# Tuning a nanobody against a RelE/ParE family toxin

The target is a type II toxin-antitoxin system RelE/ParE family toxin from Mucilaginibacter.

Target sequence: MKFEIVFSDAAHETFTAIQSQILDKWGKKSVIKFEKRVLKILEIISVSPFIYEAANINVNVRKASVHKNCSCFYKIGETSITVLFFWDNRQEPM

Starting nanobody, numbered sequentially along the chain: DVQLVESGGGSVQAGGSLRLSCAASGRTSDIFFVAWFRQAPGKEREFVVAILWNGGSTSYADSVKGRFTISVDNAKDTVYLQMNSLKPEDTAVYYCAAISVGYRPDSVLTYWGLGTQVTVSS

Modelled complex:
């Protein structure tokens, strides 16, 4: 079974913010790397949603590492997965 | 439902400080994150900072690191944004957002405040 991926408003805003920051600091090649990492994570969670560590098991929220110091929080629903937020504390380029 | 009310905006000279508040009411126990976003005239809305509602962990945009500090007072269900060393490029409408996550499978909701204006003059 493959879950549909849906972005919350906050997920859209934080994803766009991280893309812009990477572009400004490190250029387009680094943005493409970031985007590819995110796509890979989304594909993994769409087929194996419980693979990453729990952030709050009571409400089925999990945390996937996109990069060292950059995380993707998501909630597992019945047929869809909602990406909640991209959490970024990056000190180094992608 | 969650209601968010921002306050504390205003006008200051560069180098000054402001403290924004985001008071949450309603089903505040379901809140997972609170974040501040801002939008300057003619620009896209941008992320400023976020805090886990119950954990104190934070994430800051690079442009505000070291100048802005976010905190939460769970006794008052209020999030604060202390903004120091303000620059003209910090001029924007600042929006508070709360991401609530419930027990039901597809129960993710994002709540937005109406925004508060911050103006920093040279």
């Amino acid at each position: 079974m493959k879950f549909e991926i849906v972005f919350s408003d906050a997920a859209h805003e934080t994803f766009t913010a991280i893309q812009s920051q990477i572009l400004d600091k490190w250029g387009k090649k680094s943005v493409i790397k970031f985007e590819k990492r995110v796509l890979k994570i989304l594909e993994i969670i769409s087929v194996s949603p419980f693979i990453y560590e729990a952030a709050n098991i009571n409400v089925n929220v999990r945390k996937a590492s996109v990069h060292k110091n950059c995380s993707c929080f998501y909630k597992i629903g019945e047929t869809s997965i909602t990406v909640l937020f991209f959490w970024d504390n990056r000190q180094e380029p992608m | 439902d969650v209601q968010l009310v921002e306050s504390g905006g205003g006008s200051v000279q560069a180098g000054g400080s402001l403290r924004l508040s985001c008071a949450a009411s309603g089903r505040t126990s379901d809140i997972f994150f609170v974040a501040w976003f801002r939008q300057a005239p003619g620009k896209e809305r941008e992320f400023v900072v976020a805090i886990l509602w119950n954990g104190g962990s934070t994430s800051y945009a690079d442009s505000v690191k070291g100048r802005f500090t976010i905190s939460v007072d769970n006794a008052k269900d209020t999030v604060y944004l202390q903004m120091n060393s303000l620059k003209p490029e910090d001029t924007a409408v600042y929006y508070c957002a709360a991401i609530s996550v419930g027990y039901r499978p597809d129960s993710v909701l994002t709540y937005w405040g109406l925004g508060t204006q911050v103006t920093v003059s040279s």

Every structure and binding effect here is predicted by computation rather than measured.

## Around the target's strands

In the starting design, our incumbent, Leu52 rests on the target's Trp87, Ile51 grazes it, and Ala35 has no steady partner. Would Ala35→Ile, Ile51→Glu and Leu52→Thr tighten or loosen the predicted grip? Loosen it greatly. No reliable pose emerges. Position 51 usually faces a nanobody's core, so a buried charge is one suspect.

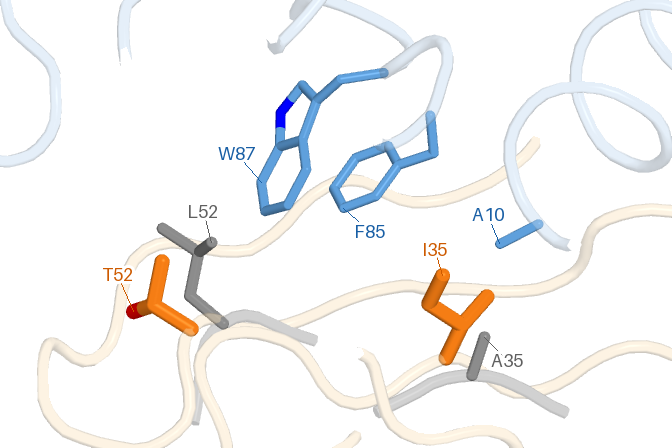
Leu52→Thr and Ala35→Ile near the target's Phe85 and Trp87, with old side chains gray, new ones orange and target residues blue. Dashes in these pictures mark polar contacts in a single prediction; the text goes by what most predictions agree on, which may be fewer bonds.

Ser59 touches the target's Trp87 and hydrogen-bonds to its Asp88 backbone, Pro105 lies on its Gly77 and Glu78, and Val108 meets its Lys75, Thr82 and Leu84. Do Ser59→Phe, Pro105→Asn and Val108→Trp sacrifice predicted strength? Yes, a great deal. The complex cannot be modelled with confidence. Phenylalanine lacks serine's hydroxyl, and two large rings may overfill their sites.

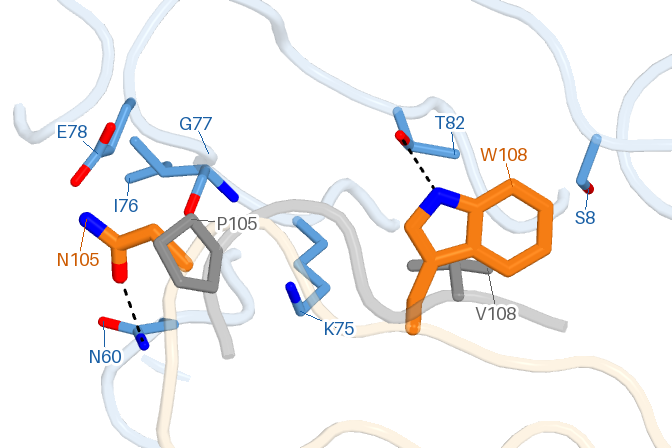
Val108→Trp and Pro105→Asn beside the target's Lys75, Gly77, Glu78 and Thr82.

Arg104 makes a backbone hydrogen bond with the target's Lys75. Does a mutant combining Arg104→Leu with Leu52→Gln and Pro105→Leu hold on more tightly? Seemingly not; its modelled grip stays similar, and the incumbent remains. Gln52 still covers the target's Trp87 and Leu105 its Gly77 and Glu78, while Leu104 only brushes its Lys75. These positions appear to allow some variety.

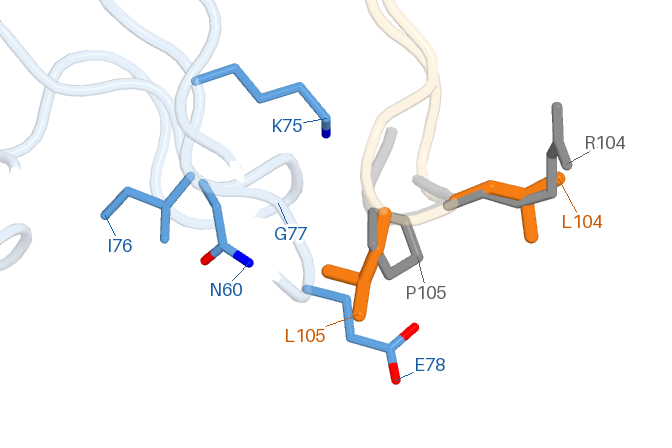
Pro105→Leu and Arg104→Leu near the target's Lys75, Gly77 and Glu78.

Ala50 sits against the target's Trp87, and Gly102 bonds through its backbone to the target's Lys75. With Ala50→Met, Ile51→Tyr and Gly102→Leu, does predicted binding match, exceed or fall short of the incumbent's? It falls short, and the pose is uncertain. All three replacements add bulk, perhaps where there is little room.

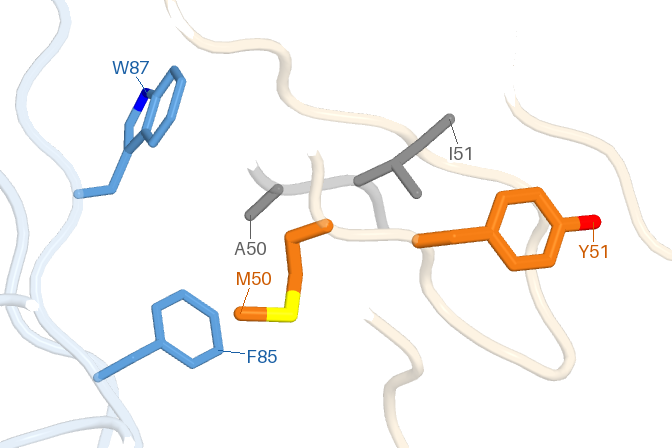
Ala50→Met and Ile51→Tyr by the target's Phe85 and Trp87.

## CDR3 and its neighbors

Val101 nestles among the target's Val59, Val61, Lys75 and Leu84, and Thr110 touches its Asp9. Would Val101→Trp and Thr110→Arg, together with Val108→Trp, be expected to raise or lower binding? Lower it sharply, most likely. No dependable pose is found. Both valines already have close neighbors, so tryptophans may simply not fit.

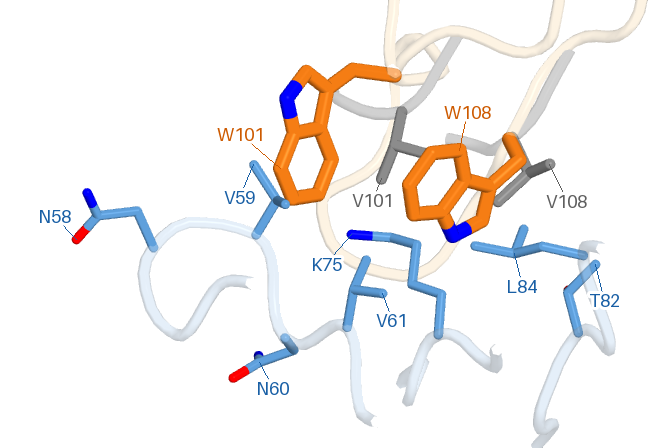
Val108→Trp and Val101→Trp, laid onto the incumbent's pose, near the target's Val61, Lys75 and Leu84.

Phe32, in CDR1, leans on the target's Val61, and Tyr103 on its Asn58 and Val59. Would Phe32→Thr, Tyr103→Phe and Thr110→Leu firm up or weaken the modelled hold? Weaken it severely, leaving the nanobody's placement unresolved. Tyr103 gives up only a hydroxyl, so losing the ring at 32 seems a likelier cause, though nothing isolates it.

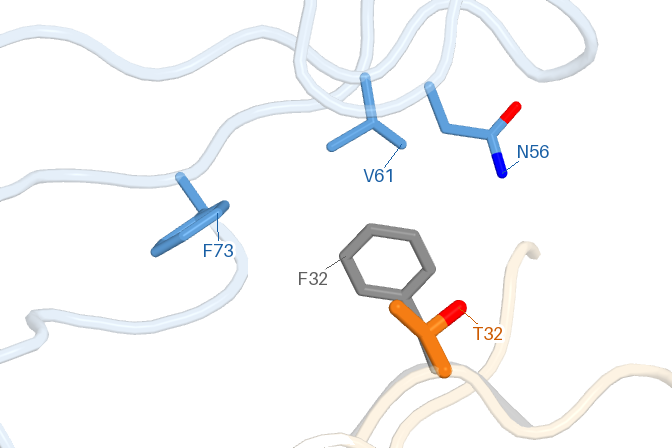
Phe32→Thr, laid onto the incumbent's pose, facing the target's Asn56, Val61 and Phe73.

Asp106 hydrogen-bonds to the target's Ser80, and Ser57 skims its Trp87. Do Ala35→Asn, Ser57→Lys and Asp106→Glu cost predicted strength? Yes, heavily, and no convincing complex forms. Glutamate keeps the charge but may overshoot the hydrogen bond, while asparagine puts a polar group at a normally sheltered position.

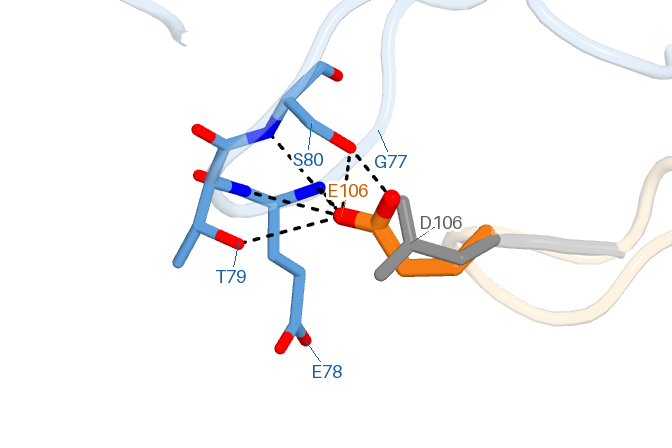
Asp106→Glu near the target's Glu78, Thr79 and Ser80.

## CDR1 and CDR2 on the target's hydrophobic face

Thr58 makes only glancing contact with the target's Trp87. Does a mutant with Thr58→Leu, Ser59→Phe and Pro105→Met cling more tightly? Seemingly not; its predicted grip is far looser, with no settled pose. Both mutants carrying Phe59 fare badly, which suggests, without proving, that serine's small size and hydrogen bond matter.

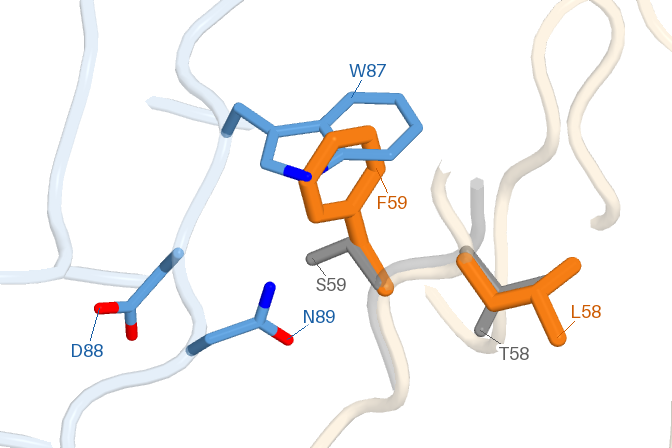
Ser59→Phe and Thr58→Leu, laid onto the incumbent's pose, beside the target's Trp87, Asp88 and Asn89.

Phe33 spans the target's Phe85 and Trp87. With Phe32→Tyr, Phe33→Leu and Gly102→Arg, is the incumbent's computed binding retained, surpassed or reduced? It is reduced. Tyr32 reaches the target's Asn56 and Leu84 as well as Val61, but Leu33 keeps only Phe85, and Arg102 loses the backbone bond to Lys75.

CDR3's other contacts shift too. Asp106 gains a salt bridge to the target's Lys75 and a bond to its Glu78 backbone, while Tyr103 leaves the target's Asn58 and Pro105 leaves its Gly77 and Glu78. Perhaps the loop needs glycine's flexibility to lie snugly.

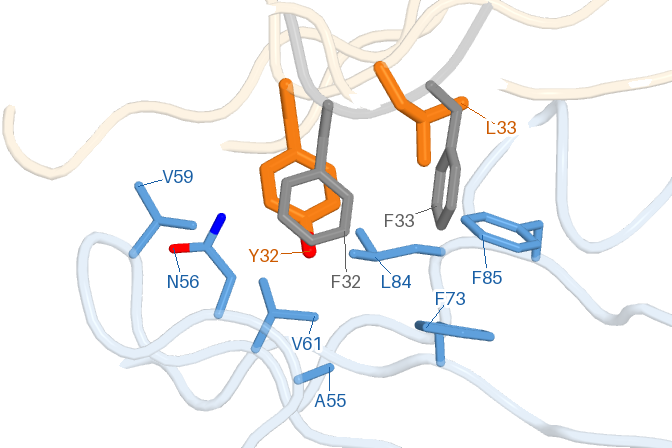
Phe32→Tyr and Phe33→Leu among the target's Asn56, Val61, Leu84 and Phe85.

Ser107 lightly touches the target's Lys75. Should we expect Phe33→Val, Ser107→Leu and Thr110→Ile to raise or lower binding? Lower it, and by a wide margin. The model offers no trustworthy contacts to explain why. Valine may be too short to reach the target's Phe85, or the two hydroxyls may be missed.

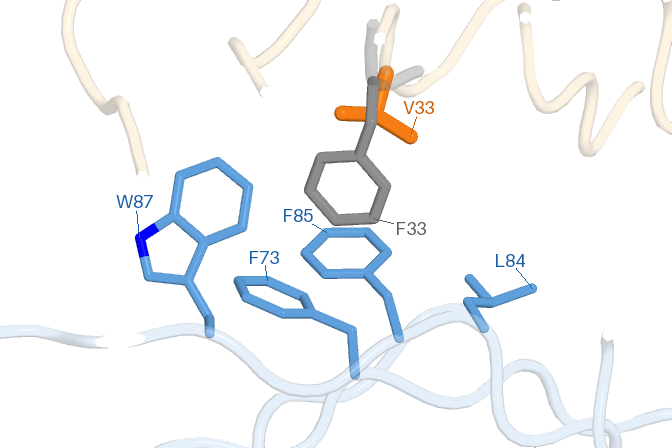
Phe33→Val opposite the target's Phe85 and Trp87.

Consider Phe32 again, on the target's Val61. Would Phe32→Arg, Ser57→Lys and Arg104→Asn tighten or loosen the predicted grip? Loosen it drastically; the docking is unreliable. A charged side chain is plausibly a poor substitute for a ring against a greasy patch.

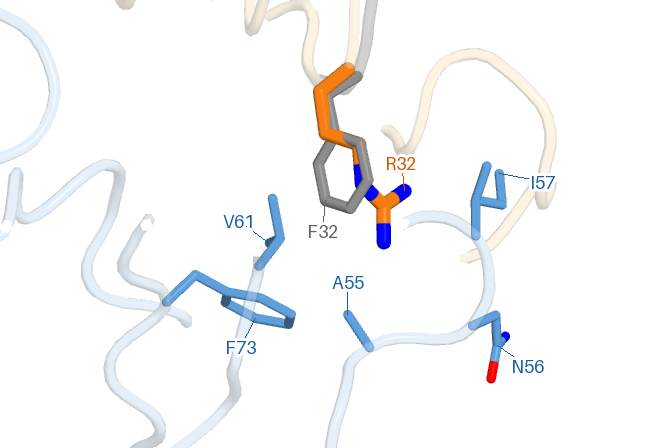
Phe32→Arg near the target's Asn56, Val61 and Phe73.

Suppose that ring grows, along with two small residues on the target's Trp87. Do Phe32→Trp, Ala50→Trp and Ser59→Arg give up predicted strength? Yes, a large amount, and no clear pose survives. As with the earlier enlargements at 50 and 59, crowding around the target's tryptophan is a reasonable guess.

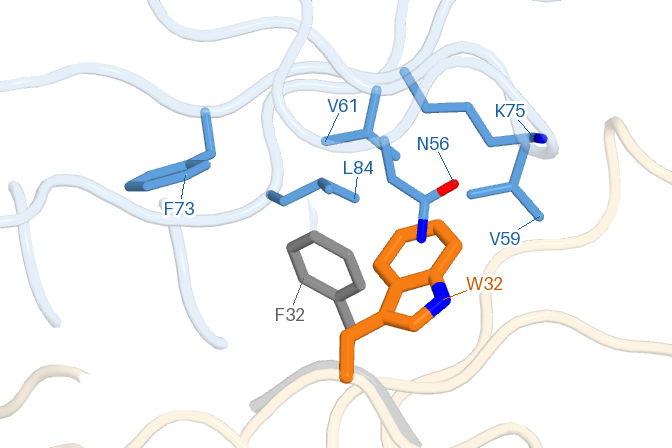
Phe32→Trp, laid onto the incumbent's pose, near the target's Val61, Phe73 and Leu84.

## The helix edge and the loops

Recall that Phe33 covers the target's Phe85 and Trp87, and Thr110 meets its Asp9; Leu109 has no steady partner. Does a mutant with Phe33→Ile, Leu109→Ala and Thr110→Glu hold on more tightly? Seemingly yes, far more tightly in the prediction. It becomes the incumbent, and all three replacements carry forward.

Ile33 keeps the target's Phe85, and Ala109 still has no lasting contact. Glu110 packs against the target's Ser8 and Asp9 and hydrogen-bonds to the backbone of its Asp9 and Ala10. Those residues begin a helix, where free backbone NH groups welcome a carboxylate. This may outweigh both the repulsion from Asp9's own charge and some lost packing, Ile99 with the target's Ala10 and Val108 with its Lys75 and Leu84. Still, no replacement is tested alone, so none can take the credit.

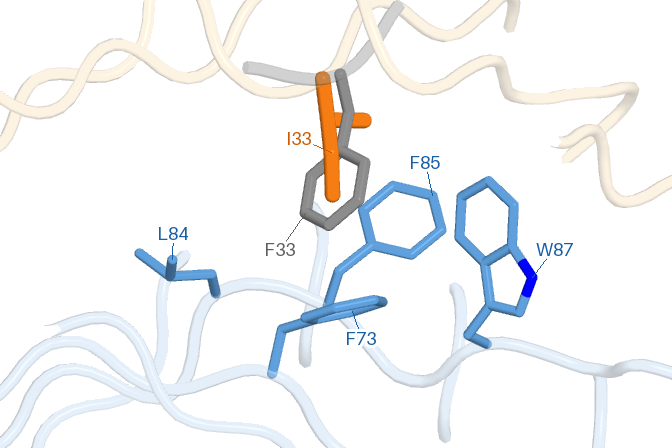
Phe33→Ile beside the target's Leu84, Phe85 and Trp87.

Tyr103 still lies on the target's Asn58 and Val59, while Ser57 and Ser107 graze its Trp87 and Lys75 respectively. With Ser57→Gly, Tyr103→Asp and Ser107→Asp, does predicted binding equal, exceed or trail the new incumbent's? It trails. All three new residues make only faint contact, although Val108 regains the target's Lys75. Neither aspartate forms a salt bridge with that lysine, so the added charge may bring little return.

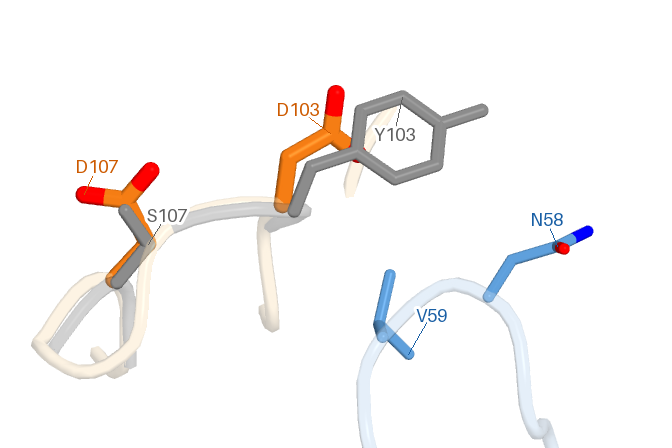
Tyr103→Asp and Ser107→Asp, with the target's Asn58 and Val59.

Ser29 and Asn54 have no steady contact with the target. Would Ser29→Phe and Asn54→Ser, joined to the same Tyr103→Asp, be expected to raise or lower binding? Raise it, most likely. This mutant becomes the incumbent, with all three replacements kept.

Phe29 and Ser54 also stay clear of the target, and Asp103 merely brushes its Asn58. Elsewhere, Ser57 gains a hydrogen bond to the target's Trp87 and Val108 recovers its Lys75. The replaced residues' own contacts do not explain the gain, which may come from loop shape. Since Asp103 appears in both a loss and a gain, the accompanying replacements evidently matter.

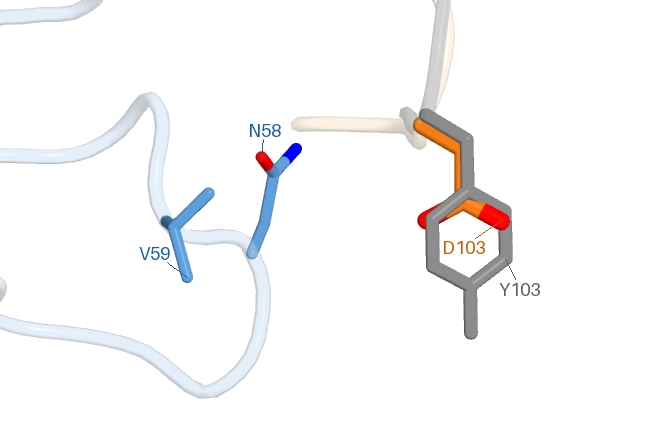
Tyr103→Asp near the target's Asn58 and Val59.

Now Val101 touches the target's Val61 and Lys75, Gly102 makes backbone bonds with its Asn58 and Lys75, and Leu52 remains on its Trp87. Would Leu52→Phe, Val101→Trp and Gly102→Tyr strengthen or slacken the modelled grip? Slacken it greatly, with no credible pose. Every mutant giving position 102 a side chain has lost ground, consistent with a close backbone approach there.

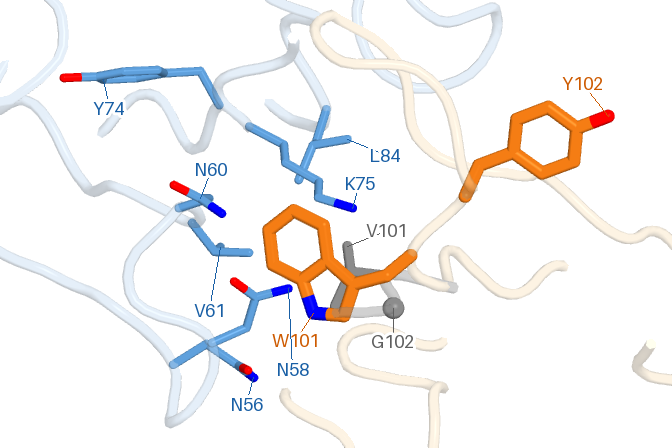
Val101→Trp and Gly102→Tyr, laid onto the incumbent's pose, near the target's Asn58, Val61 and Lys75.

In this incumbent, Phe32 contacts the target's Ala55, Asn56, Val61, Phe73 and Leu84. Do Phe32→Tyr, Leu52→Gly and Val101→Arg sacrifice predicted strength? Yes, much of it, and the pose is lost. Glycine removes the side chain covering the target's Trp87, and arginine brings positive charge toward its Lys75; either could contribute.

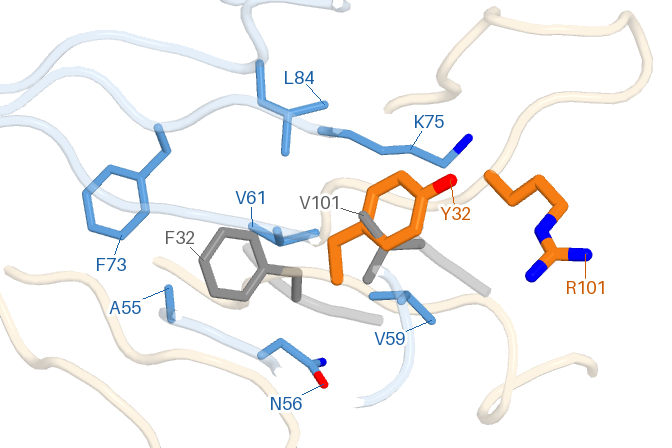
Phe32→Tyr and Val101→Arg near the target's Val61, Phe73 and Lys75.

## What this target wants

The best design carries Ser29→Phe, Phe33→Ile, Asn54→Ser, Tyr103→Asp, Leu109→Ala and Thr110→Glu. It is predicted to bind far better than the start, with a confidently modelled interface.

Final sequence: DVQLVESGGGSVQAGGSLRLSCAASGRTFDIFIVAWFRQAPGKEREFVVAILWSGGSTSYADSVKGRFTISVDNAKDTVYLQMNSLKPEDTAVYYCAAISVGDRPDSVAEYWGLGTQVTVSS

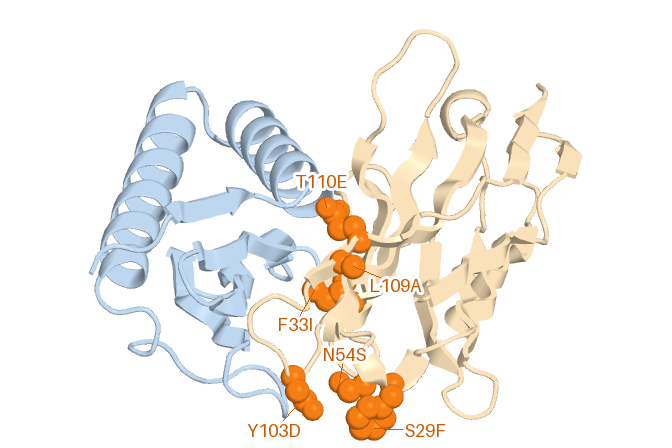
The whole final complex, target pale blue and binder pale orange, with side chains that differ from the start as orange spheres.

On the target's strands, the predictions favor fitted hydrophobic side chains: phenylalanine at binder position 32, isoleucine at 33, and valines at 101 and 108. Around the target's Phe85 and Trp87, both of which Ile33 touches in the final model, they favor small alanines at 35 and 50, leucine or possibly glutamine at 52, and hydrogen-bonding serines at 57 and 59. Gly102, Arg104 and Ser107 supply backbone bonds to the target's Lys75.

At the target's helix, they favor glutamate at 110, bonding to the backbone at the helix's start. The unchanged framework contributes too: Phe37 and Phe47 pack against that helix, while Arg45 and Asp62 form salt bridges with the target's Glu13 and Lys25.

Because replacements always come in groups, the cautions are inferences. The predictions argue against extra bulk at 35, 50, 59, 101 and 108, against positive charge at 32 or 101, and against any side chain at 102.